Annotated walk-through of an antibody Fv against a cytoplasmic protein from Thermodesulfobacteriota

The target is a cytoplasmic protein from Thermodesulfobacteriota, possibly one domain of it: MKKNRTAIFAFKGNPICFVHVLLNAIDLHEKKAEVKIILEGEATKLIAELRKSEHSLHVLYEKAKELNLIDAVCRACAMKMGVLEVAETEGFRIADDMKGHAGMAPYLAQGYEIITL

The starting antibody Fv, heavy chain (HC) and light chain (LC): VH: EVQLQESGPSLVKPSQTLSLTCSVTGDSVTSGLRSWIRKFPGNKLEYMGYISSDLKTGYHPSLKSRISITRDTSKNQHYLQLSSVTTEDTATYYCANLGRGYWGEGTLVTVSA VL: DIVLTQSPATLSVTPGDSVSLSCRASQSVDSDLHWYQQKSHESPRLLIKYASLRMSGIPSRFSGSGSGTDFTLSINSVETEDFGMYFCQQPEEVLTTFGGGTKLEIK

Here is the predicted structure of the unmutated complex.
């Protein structure tokens, strides 16, 4: 079996969609696959929402952060959504390699398969 | 693996400027807020301040006239300067990315004549 | 400016005792309160985030509770490796603050 490397680009700000990003990333990680989550578009807003301890996804989100599964947050998207400062306070890498956005190319160059959710 | 390492003089004379370097490996210095924290004799912690990915700074009010935090992305380092030090600035100094829980090993700086 | 007040300043116990450490905030921080442990000559270690979320690898004898202004870190059946300093931190403001600390020491 070839080792799987997956980069999950999350674009949608809907928590129902994002719970599957978190669950799959954690599951892949527990099965010893390499997995990274990249937050783009409206999904960047979730940083501000899921940090709140009363949110139903809070515990799952904090687990993904503790496991270092969230690899980058798109600068331009986080700025547009008003969450850049929150993303920095949370310690995330802010990616802007594609004209201010987080590009897929660096992940492809490292052998990651790209999945968008 | 992410590693943060403080470096600089361990002894500084009163009225001088304390200058420390945080070297970051395994992570970008532009990830998160890059912070400085110090622990005094007597085990009290003080958050000194930060520099953000876009070079904004924020400083503890008691230090704002004497503190400067800067960054050099090409060296993947950030820096603390604290001017006009007194013996009350004797402490162990840490650099950190608090949001990810990354701390340096700490460096003891003694301010003494 | 949010002030965090920890009590007691020192807590002397025998291994096997159960203890509670208090952190009180000068204004409500909801559940935005973290607990750290720092042993001699080590960097601080994050134990609990958001008042009650225990970090991976932290023994189950550690637990946190509280919301608003009053927070408690509980250690059931203290072990010898638990002695050291304990700090609370409020991460809600960008200029974060730490409590004054509680020293847990052997009786």
């Amino acid at each position: 079996m070839k080792k799987n490397r997956t980069a999950i680009f999350a674009f949608k700000g809907n928590p129902i969609c994002f719970v599957h990003v978190l669950l799959n990333a954690i599951d892949l990680h527990e099965k010893k696959a390499e997995v990274k989550i990249i937050l783009e578009g409206e999904a960047t807003k979730l940083i501000a929402e899921l940090r709140k301890s009363e949110h139903s996804l809070h515990v799952l989100y904090e687990k993904a952060k503790e496991l270092n599964l969230i690899d980058a947050v798109c600068r331009a998207c986080a700025m547009k959504m008003g969450v850049l400062e929150v993303a920095e306070t949370e310690g995330f890498r802010i990616a802007d390699d594609m004209k201010g956005h987080a590009g897929m190319a660096p992940y492809l160059a490292q052998g990651y398969e790209i999945i968008t959710l | 693996e992410v590693q943060l390492q403080e470096s600089g003089p361990s002894l500084v004379k009163p009225s001088q400027t304390l200058s420390l370097t945080c070297s970051v490996t395994g992570d970008s210095v532009t990830s998160g807020l890059r912070s400085w924290i110090r622990k005094f004799p007597g085990n009290k912690l003080e958050y000194m301040g930060y520099i953000s990915s876009d070079l904004k700074t924020g400083y503890h009010p008691s230090l704002k006239s004497r503190i400067s935090i800067t960054r050099d992305t090409s060296k993947n380092q950030h820096y603390l300067q604290l001017s006009s030090v007194t013996t009350e600035d004797t402490a162990t100094y840490y650099c950190a990315n608090l949001g990810r829980g990354y701390w340096g090993e700490g460096t003891l700086v003694t301010v003494s004549a | 400016d949010i002030v965090l007040t920890q009590s007691p300043a020192t807590l002397s116990v025998t291994p096997g005792d159960s203890v509670s450490l208090s952190c009180r905030a000068s204004q409500s921080v909801d559940s935005d309160l973290h607990w750290y442990q720092q042993k001699s000559h080590e960097s601080p270690r994050l134990l609990i985030k958001y008042a009650s979320l225990r970090m991976s690898g932290i023994p189950s004898r550690f637990s946190g509770s509280g919301s608003g202004t009053d927070f408690t870190l509980s250690i059931n059946s203290v072990e010898t490796e638990d002695f050291g300093m304990y700090f609370c931190q409020q991460p809600e403001e960008v200029l974060t603050t730490f409590g004054g600390g509680t020293k847990l020491e052997i009786k």

Every structure and effect below is computed, from predicted models judged where the two proteins meet; nothing was measured. Antibody residues carry HC or LC and are numbered sequentially along each chain shown.

Step 1 combines two mutations of the starting design, which is the first reference: HC glycine 99 to arginine and LC lysine 49 to arginine. HC Gly99 only grazes target Thr89, Glu90 and Gly91. LC Lys49 forms a salt bridge with target Glu62, though target Lys65, also positive, is close by. The pair is predicted to bind far more weakly, so the reference stands. Neither new arginine is placed reliably against the target. Since LC Arg49 keeps the positive charge, the added bulk at HC 99 may matter more, but the two are not separated.

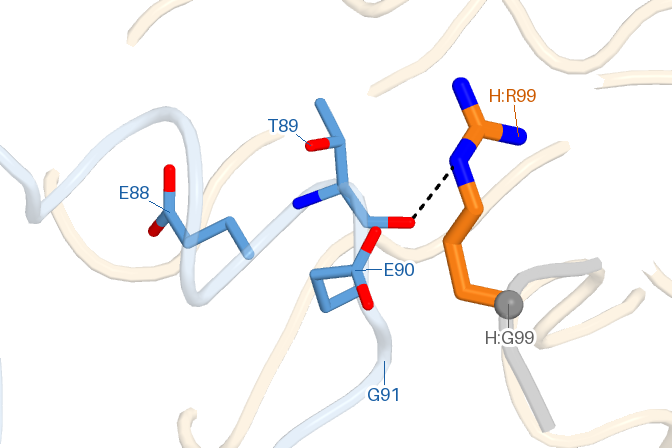
HC glycine 99 to arginine near target Glu88, Thr89, Glu90 and Gly91, with the old side chain gray, the new one orange and the target's residues blue. Dashes in these pictures mark polar contacts in a single prediction; a bond that most other predictions lack is treated as absent in the text.

Step 2 makes four mutations: HC leucine 33 to tyrosine, HC aspartate 54 to tyrosine, HC arginine 100 to leucine and LC valine 94 to tyrosine. HC Leu33 pairs backbone to backbone with target Glu88 and packs against Glu88 and Thr89. HC Asp54 sits near Glu88, negative beside negative. HC Arg100 hydrogen-bonds target Asn68 and lies against Gly91, while LC Val94 packs on target Glu85. The predicted effect is strongly negative, and the reference is kept. The model gives no dependable position for any of the four. One plausible contributor is HC Leu100, whose side chain cannot hydrogen-bond Asn68.

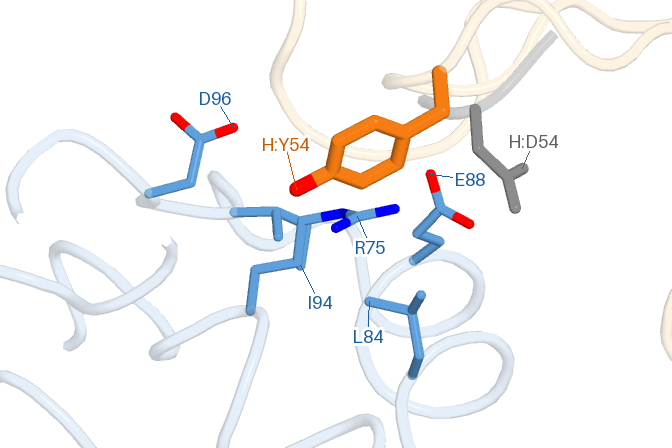
HC aspartate 54 to tyrosine, with target Arg75, Leu84, Glu88, Ile94 and Asp96.

Step 3 returns to two of these sites, with HC arginine 100 to methionine and LC lysine 49 to tyrosine. The first residue holds target Asn68 by a hydrogen bond; the second holds target Glu62 by a salt bridge. Together the mutations are predicted to weaken binding greatly, and the reference does not change. Neither new side chain settles into a trustworthy position. Both replacements are uncharged, so the likely cost is the loss of polar partners for Asn68 and Glu62.

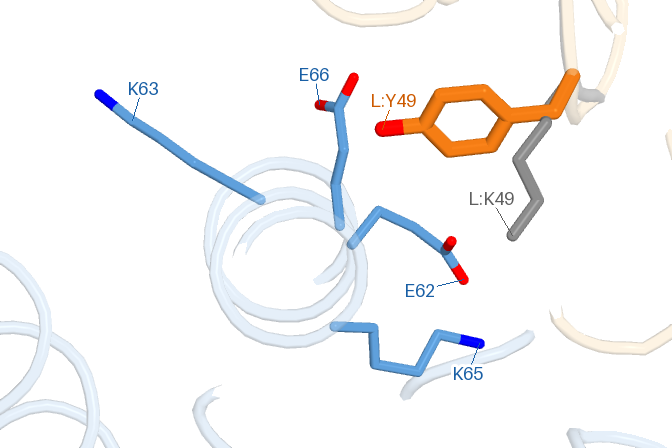
LC lysine 49 to tyrosine, the variant laid onto the earlier design's pose, with target Glu62, Lys63, Lys65 and Glu66.

Step 4 carries HC aspartate 54 to arginine, HC arginine 100 to histidine, HC tyrosine 102 to phenylalanine and LC lysine 49 to leucine. HC Tyr102 is new to the story: like HC Arg100, it hydrogen-bonds target Asn68. HC Asp54 is the residue facing target Glu88 with a like charge, and LC Lys49 the one paired with Glu62. This set too is predicted to bind far more weakly, leaving the reference as it was. None of the new contacts can be read with confidence. Phenylalanine lacks tyrosine's hydroxyl and leucine lacks lysine's charge, which may outweigh any benefit of a positive residue near Glu88.

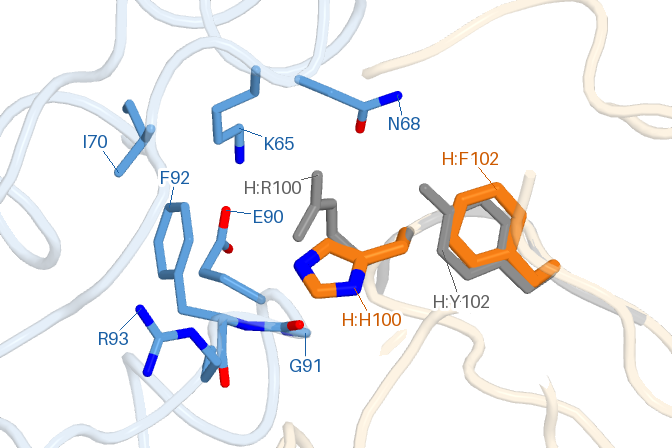
HC arginine 100 to histidine and HC tyrosine 102 to phenylalanine, the variant laid onto the earlier design's pose, with target Lys65, Asn68, Ile70, Glu90, Gly91, Phe92 and Arg93.

Step 5 pairs HC leucine 33 to phenylalanine with HC glycine 99 to arginine. Both old residues lie near target Thr89: the leucine packs there and on Glu88, and the glycine just brushes past. The outcome is a large predicted loss, and the mutations are dropped. The variant's contacts are not resolved reliably. Both new side chains are bigger, so crowding is a reasonable inference.

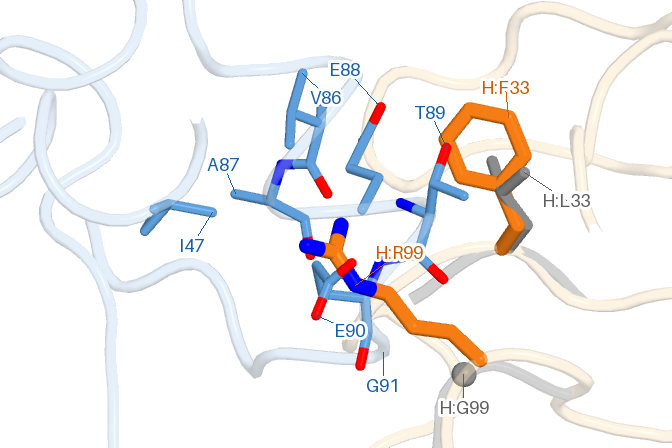
HC glycine 99 to arginine and HC leucine 33 to phenylalanine, the variant laid onto the earlier design's pose, with target Ile47, Val86, Ala87, Glu88, Thr89, Glu90 and Gly91.

Step 6 changes HC serine 31 to tyrosine and LC tyrosine 50 to lysine. HC Ser31 packs on target Arg93; LC Tyr50 packs on target His58 and Glu62. The double mutant is predicted to bind far more weakly, and the reference remains. Here the contacts can be read. HC Tyr31 still lies on Arg93. LC Lys50 keeps touching His58 and Glu62 and gains a salt bridge with target Glu90, while LC Lys49 now also packs on Glu62 and hydrogen-bonds its backbone. Against these gains, LC Lys50 sits near positively charged target Arg51. That repulsion may contribute, but the contacts alone do not explain so large a drop.

Step 7 trims three heavy-chain side chains and enlarges one: HC leucine 33 to alanine, HC arginine 100 to glycine, HC tyrosine 102 to valine, and HC serine 52 to arginine. The first covers target Glu88 and Thr89, the next two hydrogen-bond target Asn68, and HC Ser52 makes only slight contact with Glu88. Predicted binding is much weaker, and the reference holds. No new position is modelled with confidence. Neither glycine nor valine has a side chain that can hydrogen-bond Asn68, a probable part of the loss.

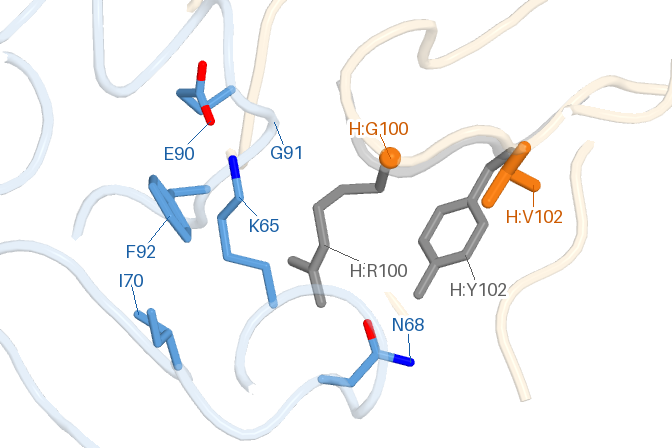
HC arginine 100 to glycine and HC tyrosine 102 to valine, the variant laid onto the earlier design's pose, with target Lys65, Asn68, Ile70, Glu90, Gly91 and Phe92.

Step 8 mixes HC leucine 33 to proline with LC tyrosine 50 to phenylalanine, LC leucine 53 to valine and LC proline 91 to glutamate. HC Leu33 pairs with the backbone of target Glu88; LC Tyr50 covers His58 and Glu62; LC Leu53 also packs on Glu62; LC Pro91 scarcely meets target Arg51. The predicted effect is strongly negative, so nothing is carried forward. The model cannot place the changed residues securely. Proline constrains its own backbone, so HC Pro33 may disturb the pairing with Glu88, though the light-chain changes could share the blame.

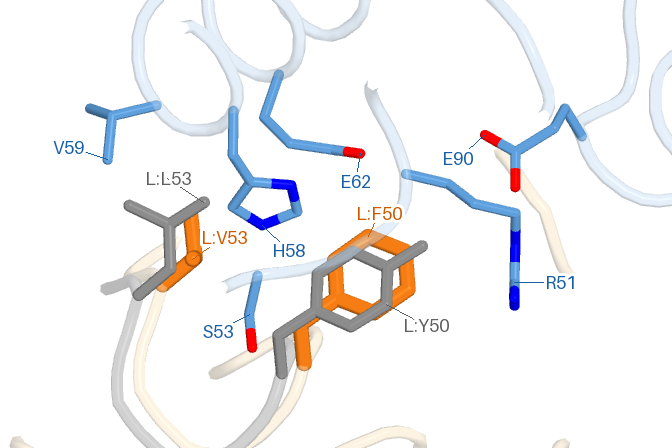
LC tyrosine 50 to phenylalanine and LC leucine 53 to valine, the variant laid onto the earlier design's pose, with target Arg51, Ser53, His58, Val59, Glu62 and Glu90.

Step 9 alters neighbours, HC serine 52 to threonine and HC serine 53 to leucine. HC Ser52 hardly meets target Glu88. HC Ser53 is far busier: its side chain hydrogen-bonds target Arg75 and Glu88, its backbone also bonds Glu88, and it packs on Ile94. The pair is predicted to bind far more weakly, and the reference survives. Its new contacts are uncertain. A leucine side chain cannot form hydrogen bonds, so the loss at 53 is a natural suspect.

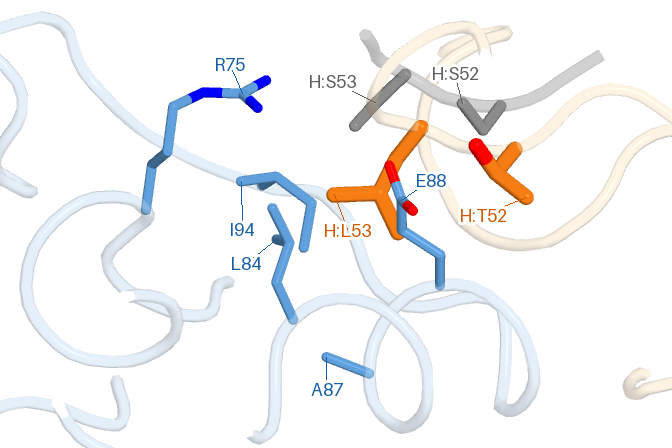
HC serine 53 to leucine and HC serine 52 to threonine, the variant laid onto the earlier design's pose, with target Arg75, Leu84, Ala87, Glu88 and Ile94.

Step 10 places glutamine at two sites, HC glycine 32 and HC serine 52. The glycine pairs backbone to backbone with target Phe92, and the serine lies at the edge of Glu88. Again a large predicted loss follows, and the reference is unchanged. Neither glutamine finds a well-defined place. Glycine has no side chain to accommodate, so the bulk of HC Gln32 may interfere with the close approach to Phe92.

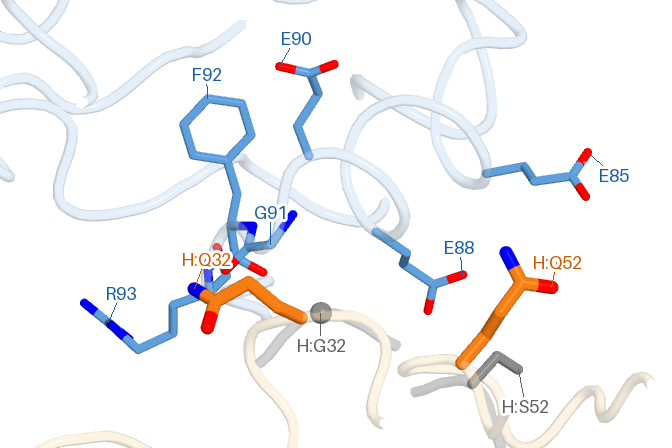
HC glycine 32 to glutamine and HC serine 52 to glutamine, the variant laid onto the earlier design's pose, with target Glu85, Glu88, Glu90, Gly91, Phe92 and Arg93.

Step 11 uses HC glycine 32 to alanine, HC leucine 33 to valine, HC arginine 100 to glutamine and LC leucine 53 to arginine. The old residues, in order, pair with target Phe92, pair with and cover Glu88, hydrogen-bond Asn68, and pack on Glu62. Binding is predicted to be far weaker, and the mutations are set aside. The structure offers no reliable new contacts. By charge alone, LC Arg53 should suit Glu62, so the contacts leave this result unexplained.

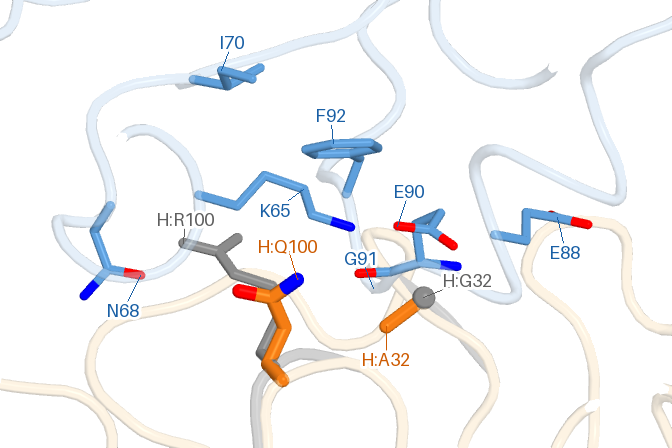
HC arginine 100 to glutamine and HC glycine 32 to alanine, the variant laid onto the earlier design's pose, with target Lys65, Asn68, Ile70, Glu88, Glu90, Gly91 and Phe92.

Step 12 has HC serine 52 to glutamate, HC serine 53 to arginine, LC serine 31 to glycine and LC serine 56 to phenylalanine. HC Ser53 is the hydrogen-bonding hub for target Arg75 and Glu88, with HC Ser52 beside it. LC Ser31 barely reaches target Ser53, whereas LC Ser56 bonds target Glu66 through both backbone and side chain. The set is predicted to be much weaker, and the reference stays put. All four replacements are poorly defined in the model. HC Glu52 would bring a negative charge towards Glu88, one likely source of trouble among several.

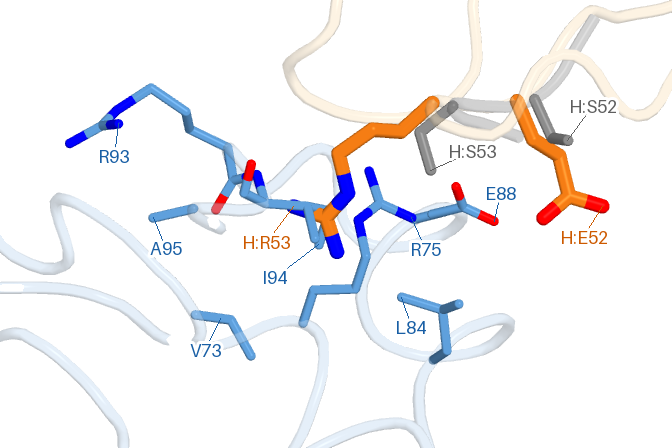
HC serine 53 to arginine and HC serine 52 to glutamate, the variant laid onto the earlier design's pose, with target Val73, Arg75, Leu84, Glu88, Arg93, Ile94 and Ala95.

Step 13 is a gentler pair, HC aspartate 54 to serine and HC glycine 99 to serine. The aspartate faces target Glu88 with a like charge; the glycine skims Thr89, Glu90 and Gly91. Even so, the predicted effect is strongly negative, and neither mutation is retained. Their new contacts cannot be trusted. Removing the charge at HC 54 ought to ease repulsion, so the added side chain at HC 99 is the more likely culprit, without proof.

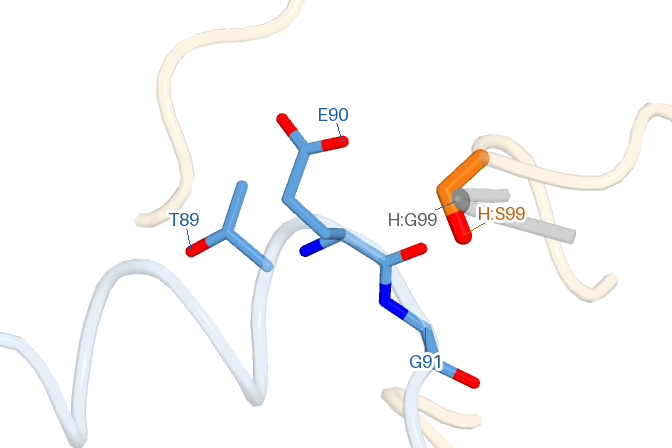
HC glycine 99 to serine, with target Thr89, Glu90 and Gly91.

Step 14 rewrites much of one loop, with HC serine 31 to aspartate, HC glycine 32 to threonine and HC leucine 33 to lysine, plus HC glycine 99 to serine. The loop residues touch target Arg93, Phe92, and Glu88 with Thr89, respectively; HC Gly99 lies lightly near Thr89. The variant is predicted to bind far more weakly, and the reference persists. No changed residue is confidently positioned. Aspartate near Arg93 and lysine near Glu88 look favourable by charge, yet this does not rescue the combination, and the contacts do not show why.

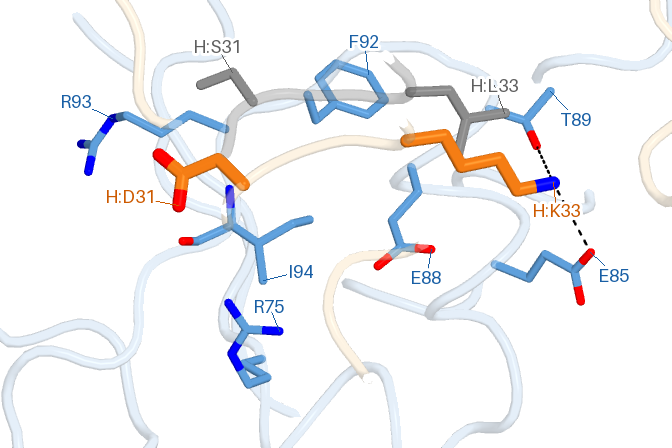
HC leucine 33 to lysine and HC serine 31 to aspartate, with target Arg75, Glu85, Glu88, Thr89, Phe92, Arg93 and Ile94.

Step 15 joins HC aspartate 54 to methionine, HC glycine 99 to arginine, LC serine 31 to arginine and LC valine 94 to isoleucine. The old residues face target Glu88, skim Thr89 to Gly91, graze Ser53 and pack on Glu85. The variant is predicted to bind more weakly, and the reference is kept. The whole pose shifts. HC Met54 packs on target Leu84, HC Arg99 packs on Thr89 and hydrogen-bonds its backbone, LC Ile94 moves to Thr89, and LC Arg31 finds no lasting partner. HC Lys56 gains a salt bridge with Glu85, but HC Gly32, Leu33 and Arg100 lose their hydrogen bonds to Phe92, Glu88 and Asn68. Those losses probably outweigh the gains.

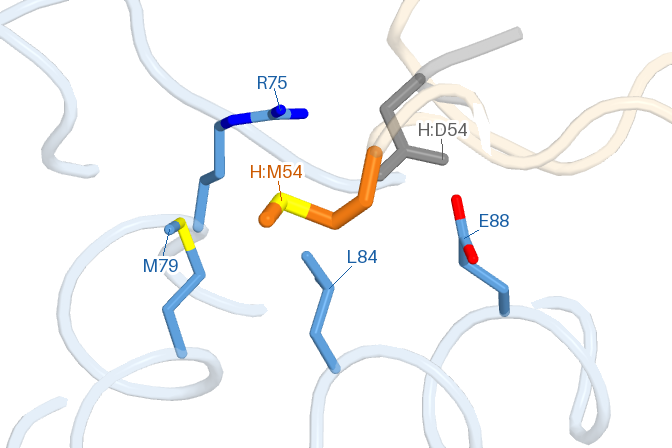
HC aspartate 54 to methionine, with target Arg75, Met79, Leu84 and Glu88.

Step 16 introduces two arginines, HC threonine 30 to arginine and LC proline 91 to arginine. HC Thr30 has no consistent contact with the target, and LC Pro91 only touches the fringe of Arg51. This pair is predicted to bind more tightly and becomes the new reference. HC Arg30 forms a salt bridge with target Asp96, and LC Arg91 hydrogen-bonds the backbone of Thr89. LC Lys49 now packs on Glu62 and is no longer crowded by Lys65. Opposite charges meeting at Asp96 offer a sensible reason, though the two mutations were not tried apart.

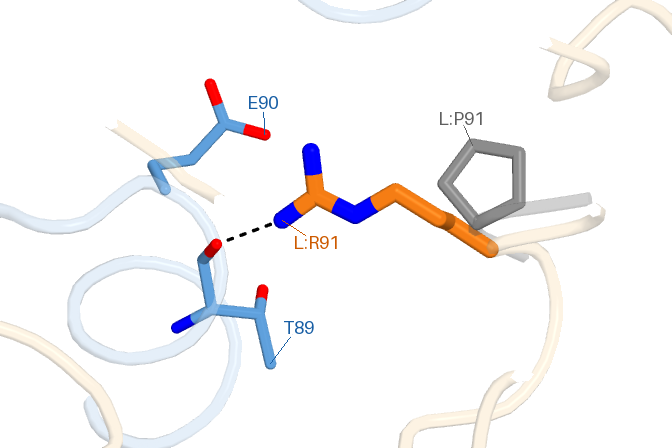
LC proline 91 to arginine, with target Thr89 and Glu90.

Step 17 builds on that design with HC leucine 33 to methionine and LC tyrosine 50 to arginine. HC Leu33 still pairs with and covers target Glu88. LC Tyr50 now packs on Arg51, His58 and Glu62 and hydrogen-bonds Glu90. The double mutant is predicted to bind far more weakly, so the step 16 design remains the reference. HC Met33 packs on Glu85, Glu88 and Thr89, and LC Arg50 forms salt bridges with Glu62 and Glu90. However, LC Arg50 also lies close to positive Arg51 and Lys65, a likely penalty. Elsewhere, HC Ser31, Gly32 and Asp54 lose their contacts with Arg93, Phe92 and Arg75.

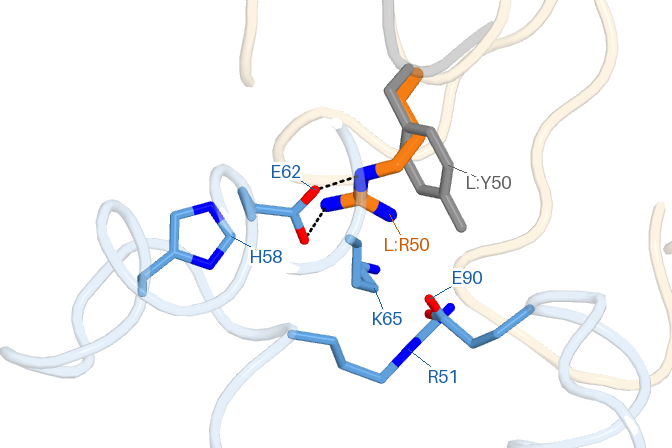
LC tyrosine 50 to arginine, the old binder laid onto the new pose, with target Arg51, His58, Glu62, Lys65 and Glu90.

Step 18 applies HC aspartate 54 to serine, HC glycine 101 to proline, LC methionine 55 to arginine and LC valine 94 to isoleucine to the step 16 design. There HC Asp54 forms a salt bridge with target Arg75, HC Gly101 has no steady contact, LC Met55 packs on Glu66, and LC Val94 packs on Glu85 and Thr89. The set is predicted to bind more tightly and becomes the reference. HC Ser54 hydrogen-bonds Arg75, LC Ile94 keeps Glu85, LC Arg55 merely skirts Glu66, and HC Pro101 still touches nothing steadily. New salt bridges join HC Lys56 to Glu85 and LC Lys49 to Glu66, and HC Asn97 hydrogen-bonds the backbone of Gly91. HC Arg100 gives up a bond to the backbone of Ile70. Less negative charge near Glu88 may help, but no single mutation can be credited.

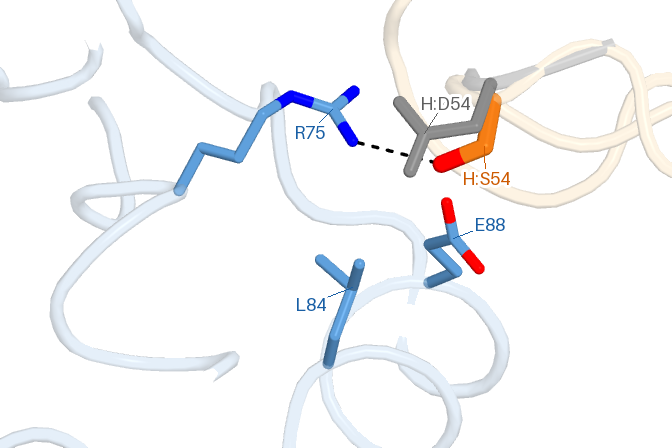
HC aspartate 54 to serine, with target Arg75, Leu84 and Glu88.

The best design overall is the step 18 variant, predicted to bind far more tightly than the start. It carries six mutations: HC Arg30, Ser54 and Pro101, and LC Arg55, Arg91 and Ile94.

The best design, heavy and light chains: VH: EVQLQESGPSLVKPSQTLSLTCSVTGDSVRSGLRSWIRKFPGNKLEYMGYISSSLKTGYHPSLKSRISITRDTSKNQHYLQLSSVTTEDTATYYCANLGRPYWGEGTLVTVSA VL: DIVLTQSPATLSVTPGDSVSLSCRASQSVDSDLHWYQQKSHESPRLLIKYASLRRSGIPSRFSGSGSGTDFTLSINSVETEDFGMYFCQQREEILTTFGGGTKLEIK

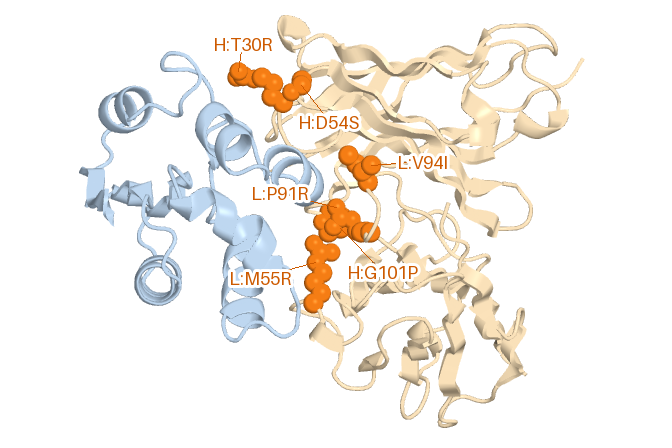
The whole final complex, with the target pale blue, the binder pale orange and the side chains that differ from the start shown as orange spheres.

What this target wants, as far as the predictions go, is a binder that matches its charges while keeping a close backbone fit. Positive side chains are favored opposite its acids: HC Arg30 at Asp96, HC Lys56 at Glu85, and LC Lys49 at Glu62 and Glu66. LC Asp32, never varied, answers Arg51. Small polar serines at HC 53 and 54 suit Arg75, and HC Arg100 and Tyr102 supply hydrogen bonds to Asn68. HC Gly32 and Leu33 pair with the backbones of Phe92 and Glu88, and LC Tyr50 offers an aromatic surface beside Arg51, His58 and Glu62.

The predictions advise against side chains at HC 99, where both serine and arginine appear only in weaker variants, and against replacing HC Gly32, HC Leu33, HC Arg100 or LC Lys49, whose every substitution shares that fate. Lysine or arginine at LC 50 gains salt bridges but meets Arg51, and both variants fare far worse. All these cautions come from combined mutations, so each is a lead to test singly, not a settled rule.